# A minibinder against a spider CDK2-interacting protein-like target

The surface in question belongs to the cyclin-dependent kinase 2-interacting protein-like protein of Araneidae, the orb-weaver spiders. It is mostly helical, with adjoining loops, and mixes aromatic, aliphatic, polar and charged side chains.

Target sequence: MSSKKLTGNKRIIHDSVVDLYNCIQKWKFLTSDCYSTVKSICLIKQNSLHDEDQNEAEEPISSFSELENLSCELLQKLKKLEAVAEKIRQIPRKLKSVRELSDLQQSTDENFDLELSKLSIICETSTEIEQMYTKEFKMKSNIAKEICILTKESQLTFFEAYWKYEPNIDREIVDSYLKRMIFILELHSQLS

Starting binder, 64 residues: MSRFLRRFKPEFLEAFRASIDDDDDDDDDDIDDDDIDFDEMEDAFENGNFRRFFRLLSKYLRSR

Here is the predicted structure of the unmutated complex.
Amino acid sequence: MSSKKLTGNKRIIHDSVVDLYNCIQKWKFLTSDCYSTVKSICLIKQNSLHDEDQNEAEEPISSFSELENLSCELLQKLKKLEAVAEKIRQIPRKLKSVRELSDLQQSTDENFDLELSKLSIICETSTEIEQMYTKEFKMKSNIAKEICILTKESQLTFFEAYWKYEPNIDREIVDSYLKRMIFILELHSQLS
Amino acid sequence: MSRFLRRFKPEFLEAFRASIDDDDDDDDDDIDDDDIDFDEMEDAFENGNFRRFFRLLSKYLRSR
């Protein structure tokens, strides 16, 4: 008998941080799924480079058709990842709108200044997270456009590893920022 | 060396270095092997100019 309904703005802030957390988990799942396709593309291209050195000509047609199918598969999976990236992008925009409305509605309450400070922190940390994911998605999209036309094994190996390690996303900072927002909003009891 | 390259694991950069063909050196005279511009390397990577990125990265790794 301890559940207390959140106010309109507090509910929006709470739900936005939960949504951000859930989007980040979905991103992890979707990038792993994309990675399986990236590995398949790289394997086929690496084998094709190997066979050309050994003068086996019958594989180019079969390999081209299979590469075309895998490229289409990767682009379809990237559309799902793009939808997650767009959800992440919208979260700090929504939080900033709530902050602007809160500024206009309050005047002299000391609790208002503390709550606005908390909201400003949440806006800043969610924006930094969003920028990491926006940059990483753009890079994955660029890689997907180029990976089938790469001709050197070293380049293929580089991008296969890049997909896995996601250098634009600092996982320690993301985890730290999520914990900070969860602590500020007292979400531990609701997420546990 | 640069913040950009430190984001990649060292063993990964070493594997890439080992896979660079010695005869794949492009005759691109606008790249100075002694003073690789890491900001240009990062910009090329982030803008999807992967031909330039790999040329710069390869020259840097060969010079080590």

Every structure and effect described here comes from computational prediction, not measurement. Residues numbered above 64 are the target's; all others named are the binder's.

## Helix 2 and scattered positions

Round 1 combines K9->I, S19->D, G48->A and F54->V, and binding is expected to decrease relative to the starting design. Neither design is placed reliably on the target, so contacts cannot explain the difference. The start remains the current lead.

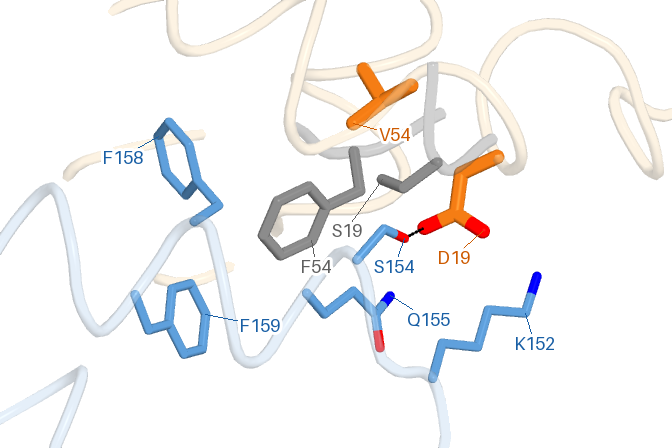
F54->V and S19->D near target S154, Q155, F158 and F159, with old side chains gray, new ones orange and target residues blue. Throughout, dashed lines are the polar contacts of just the one model drawn; some don't hold up in repeat predictions, and the text doesn't count them.

Round 2 makes F12->M in helix 2, and predicted engagement intensifies greatly. The binder now takes a defined position, with M12 against target F158, A161, Y162, Y165 and P167. Flexible methionine may fit this largely aromatic patch where a rigid ring cannot. The variant becomes the current lead.

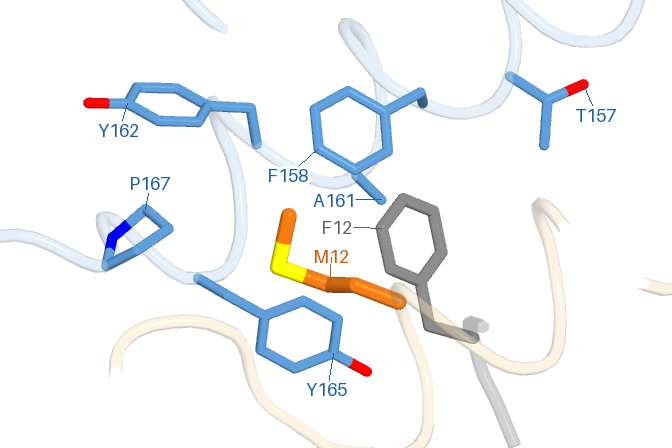
F12->M among target F158, A161, Y162, Y165 and P167.

In round 3, F16->Y in helix 2 is predicted to leave affinity about the same. Either ring lies against target S154 and F158, and the added hydroxyl gains no hydrogen bond. F16 stays.

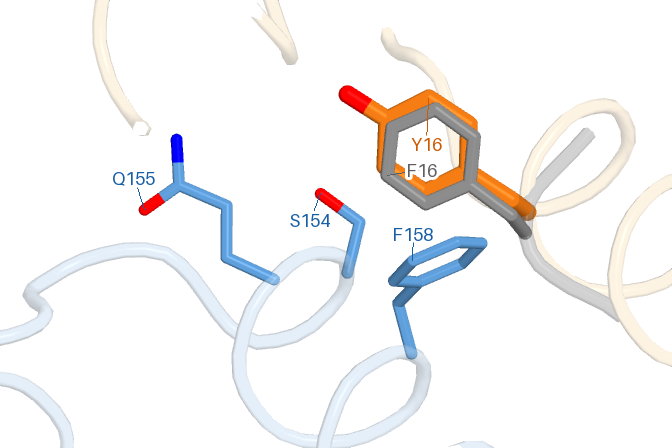
F16->Y beside target S154, Q155 and F158.

## Helices 3 and 4 and the loop between them

With E46->Y in helix 3, round 4, binding is expected to stay level with the current lead. The glutamate only grazes target K138, M139 and N142. Tyrosine rests on K135 and M139, and hydrogen-bonds to N168 and, through its backbone, to N142. These extra contacts bring no evident benefit, and E46 stays.

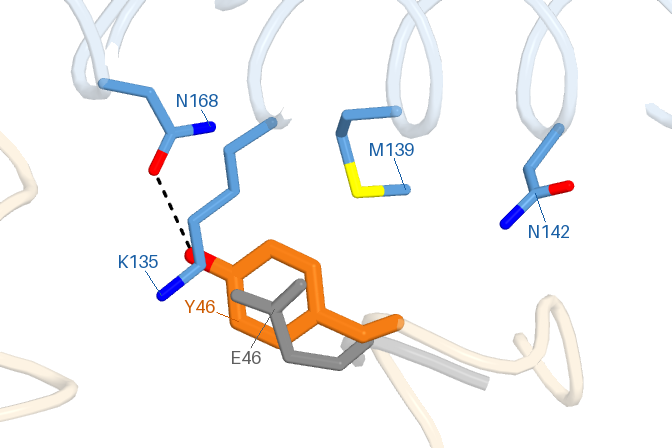
E46->Y with target K135, M139, N142 and N168.

Round 5 makes F50->T in helix 4, and modelled engagement fades. Phenylalanine spans target M139, N142, I143, E146 and F159, whereas threonine reaches only E146 and F159. Its new hydrogen bond to E146 probably cannot repay the lost nonpolar packing, and F50 is retained.

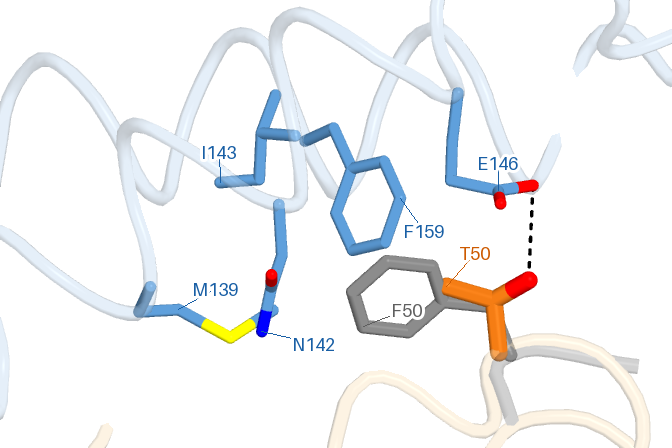
F50->T with target M139, N142, I143, E146 and F159.

In round 6, the loop replacement G48->Y boosts predicted affinity. Glycine, lacking a side chain, merely brushes target N142, while tyrosine lies across K138, M139 and N142. The ring plausibly covers the methionine and the lysine's hydrocarbon stem. Y48 joins M12 in the current lead.

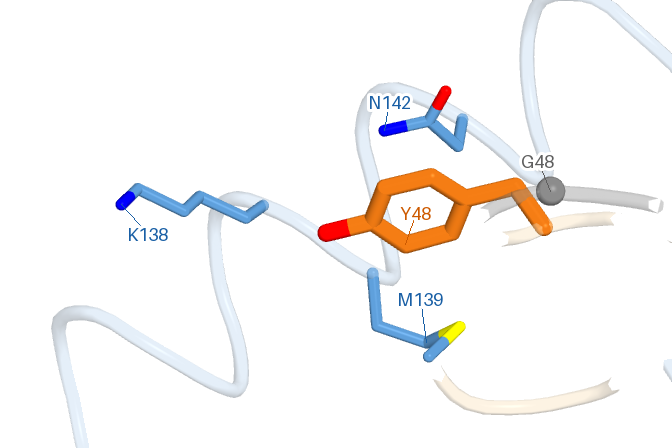
G48->Y beside target K138, M139 and N142.

## Along helix 2

Round 7 tries F16->Y on this new background, and binding is again expected to hold level. Tyrosine adds target Q155 to the S154 and F158 contacts, apparently to little effect, and is not kept.

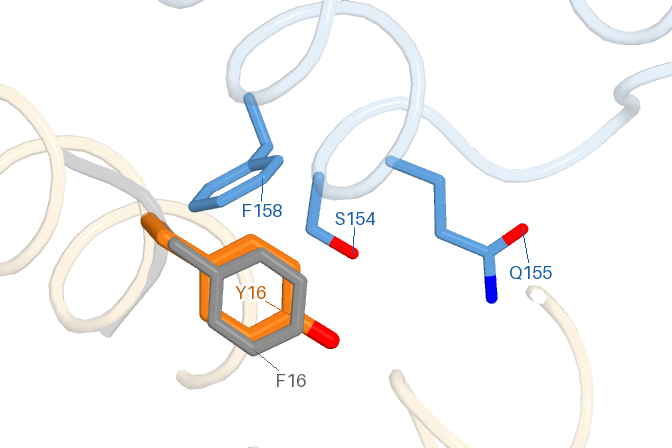
F16->Y with target S154, Q155 and F158.

With S19->A in round 8, predicted engagement remains steady. Serine touches target S154, and alanine touches both E153 and S154. The serine hydroxyl seems dispensable, but the current lead is unchanged.

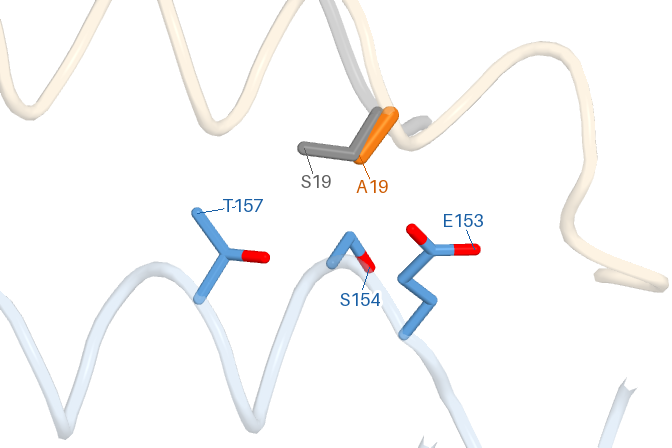
S19->A near target E153, S154 and T157.

In round 9, I20->L spares predicted affinity. Both isomers only skim target S154, which may be why their branching matters little. Neighboring S19 gains a contact with E153, but the replacement is not carried forward.

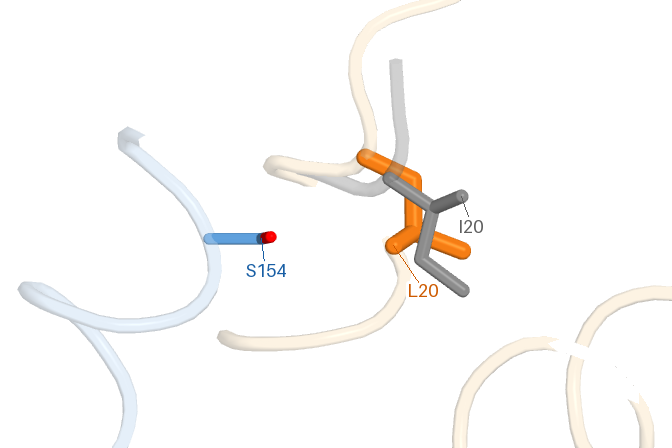
I20->L near target S154.

Round 10 combines M12->F, A15->L, S19->D and Y48->G, and binding is expected to fall sharply. The binder no longer has a reliable placement. The set removes both the methionine on the aromatic patch and the tyrosine over target M139, a likely cause given rounds 2 and 6. However, added bulk near T157 or added charge near S154 could contribute. The current lead stands.

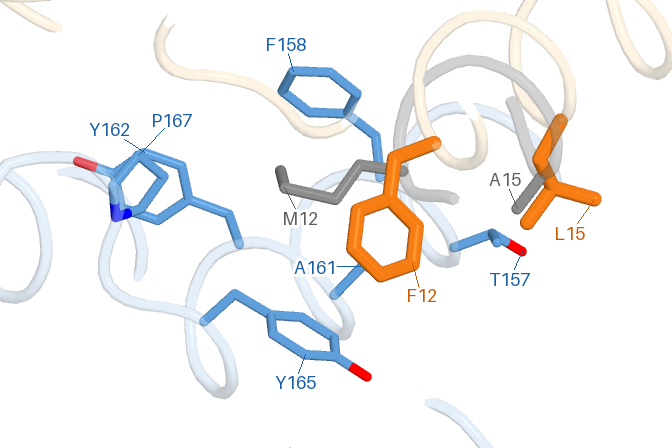
M12->F and A15->L with target T157, F158, A161, Y162 and Y165.

Round 11 combines K9->P, S19->A, I20->L and D22->N, and modelled engagement intensifies. In the loop before helix 2, proline keeps lysine's contact with target Y165. A19 adds E153, L20 settles more fully on S154, and N22 meets E153, where aspartate had no lasting contact. The unchanged D23 gains hydrogen bonds to the backbone of E153 and S154.

Proline may stiffen the loop, and asparagine may relieve repulsion from E153. No single replacement can take the credit, although A19 and L20 each made little difference alone. All four enter the current lead.

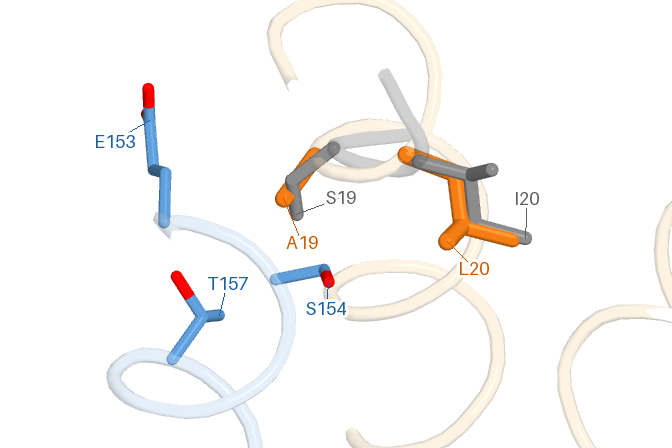
S19->A and I20->L beside target E153, S154 and T157.

## Across the helices and the acidic loop

In round 12, A19->H, L20->G, N22->R and F45->Y together compromise predicted affinity. Histidine hydrogen-bonds to target E153 and reaches T157. In helix 3, Y45 keeps the packing on M139 and Y162 and adds hydrogen bonds to Y162 and N168. Meanwhile, glycine nearly lets go of S154, and arginine loses the contact with E153. Elsewhere, binder R7 gains P167 while F8 loses Y162.

Lost packing, or a helix loosened by glycine, may outweigh the new bonds, but the effects cannot be separated. None of the four is kept.

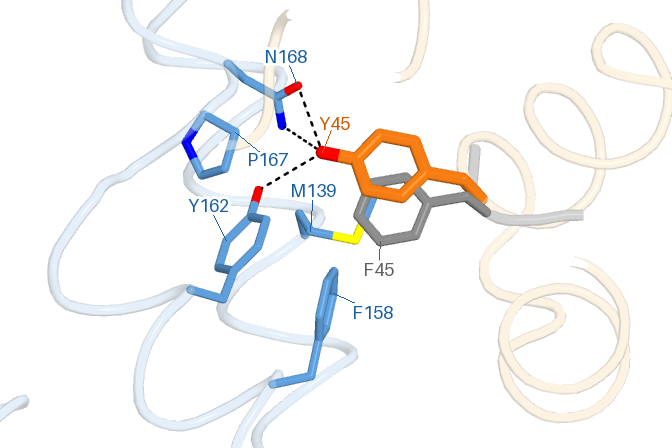
F45->Y with target M139, F158, Y162, P167 and N168.

With A15->L in helix 2, round 13, binding is expected to stay level. Alanine grazes target T157, and the larger leucine still only grazes T157 and A161, suggesting a position at the rim of the interface. A15 stays.

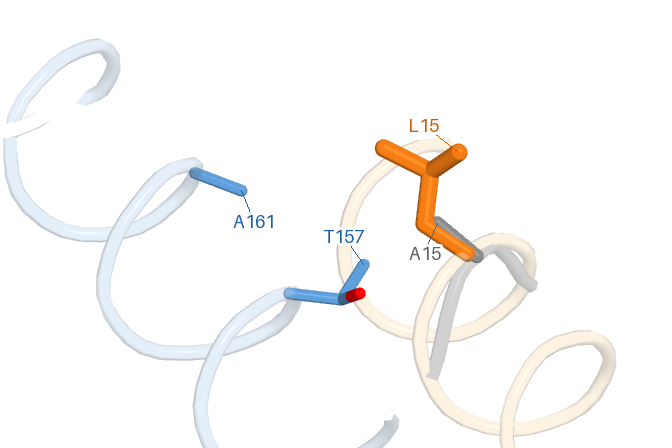
A15->L near target T157 and A161.

Round 14 makes F54->Y in helix 4, and predicted engagement fades. The ring still lies against target Q155, F158 and F159, now with a hydrogen bond to the Q155 backbone, and binder A19 gains T157. The contacts do not explain the loss; one possibility is the cost of stripping water from a hydroxyl in a nonpolar setting. F54 is retained.

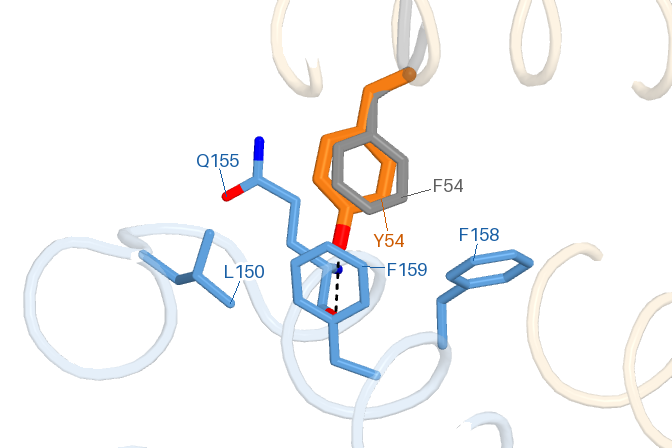
F54->Y among target L150, Q155, F158 and F159.

In round 15, D25->S in the acidic loop after helix 2 spares predicted affinity. Aspartate's salt bridge with target K152 disappears, and serine finds no lasting partner. A charge pair on a presumably mobile, water-exposed loop may be worth little. The current lead keeps D25.

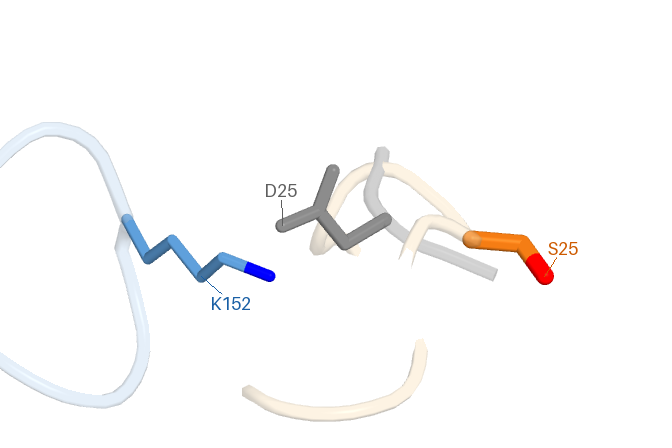
D25->S near target K152.

## The assembled interface

The best design overall comes from round 11. It carries K9->P, F12->M, S19->A, I20->L, D22->N and G48->Y, and is predicted to bind far better than the start, with a confidently modelled interface.

Final sequence: MSRFLRRFPPEMLEAFRAALDNDDDDDDDDIDDDDIDFDEMEDAFENYNFRRFFRLLSKYLRSR

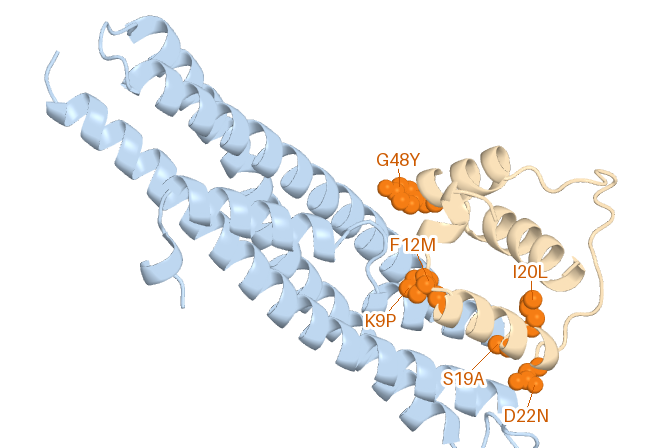
The final complex, with the target pale blue, the binder pale orange and side chains that differ from the start as orange spheres.

The predictions favor a binder that covers the target's nonpolar surface around M139, F158, F159 and Y162. Single replacements give the clearest guidance: flexible methionine at binder position 12, tyrosine rather than glycine at 48, and phenylalanine at 50 and 54. Position 16 accepts phenylalanine or tyrosine. Binder F8, F45, F53 and L57 complete the packing, though none is tested alone.

Near target E153 and S154, the predictions favor uncharged A19, L20 and N22, as a set with P9 in the earlier loop. Positions 15, 25 and 46 tolerate the replacements tried. The choices to avoid are phenylalanine at 12, small polar threonine at 50 and tyrosine at 54. On this surface, well-fitted packing appears a better guide to predicted affinity than added hydrogen bonds.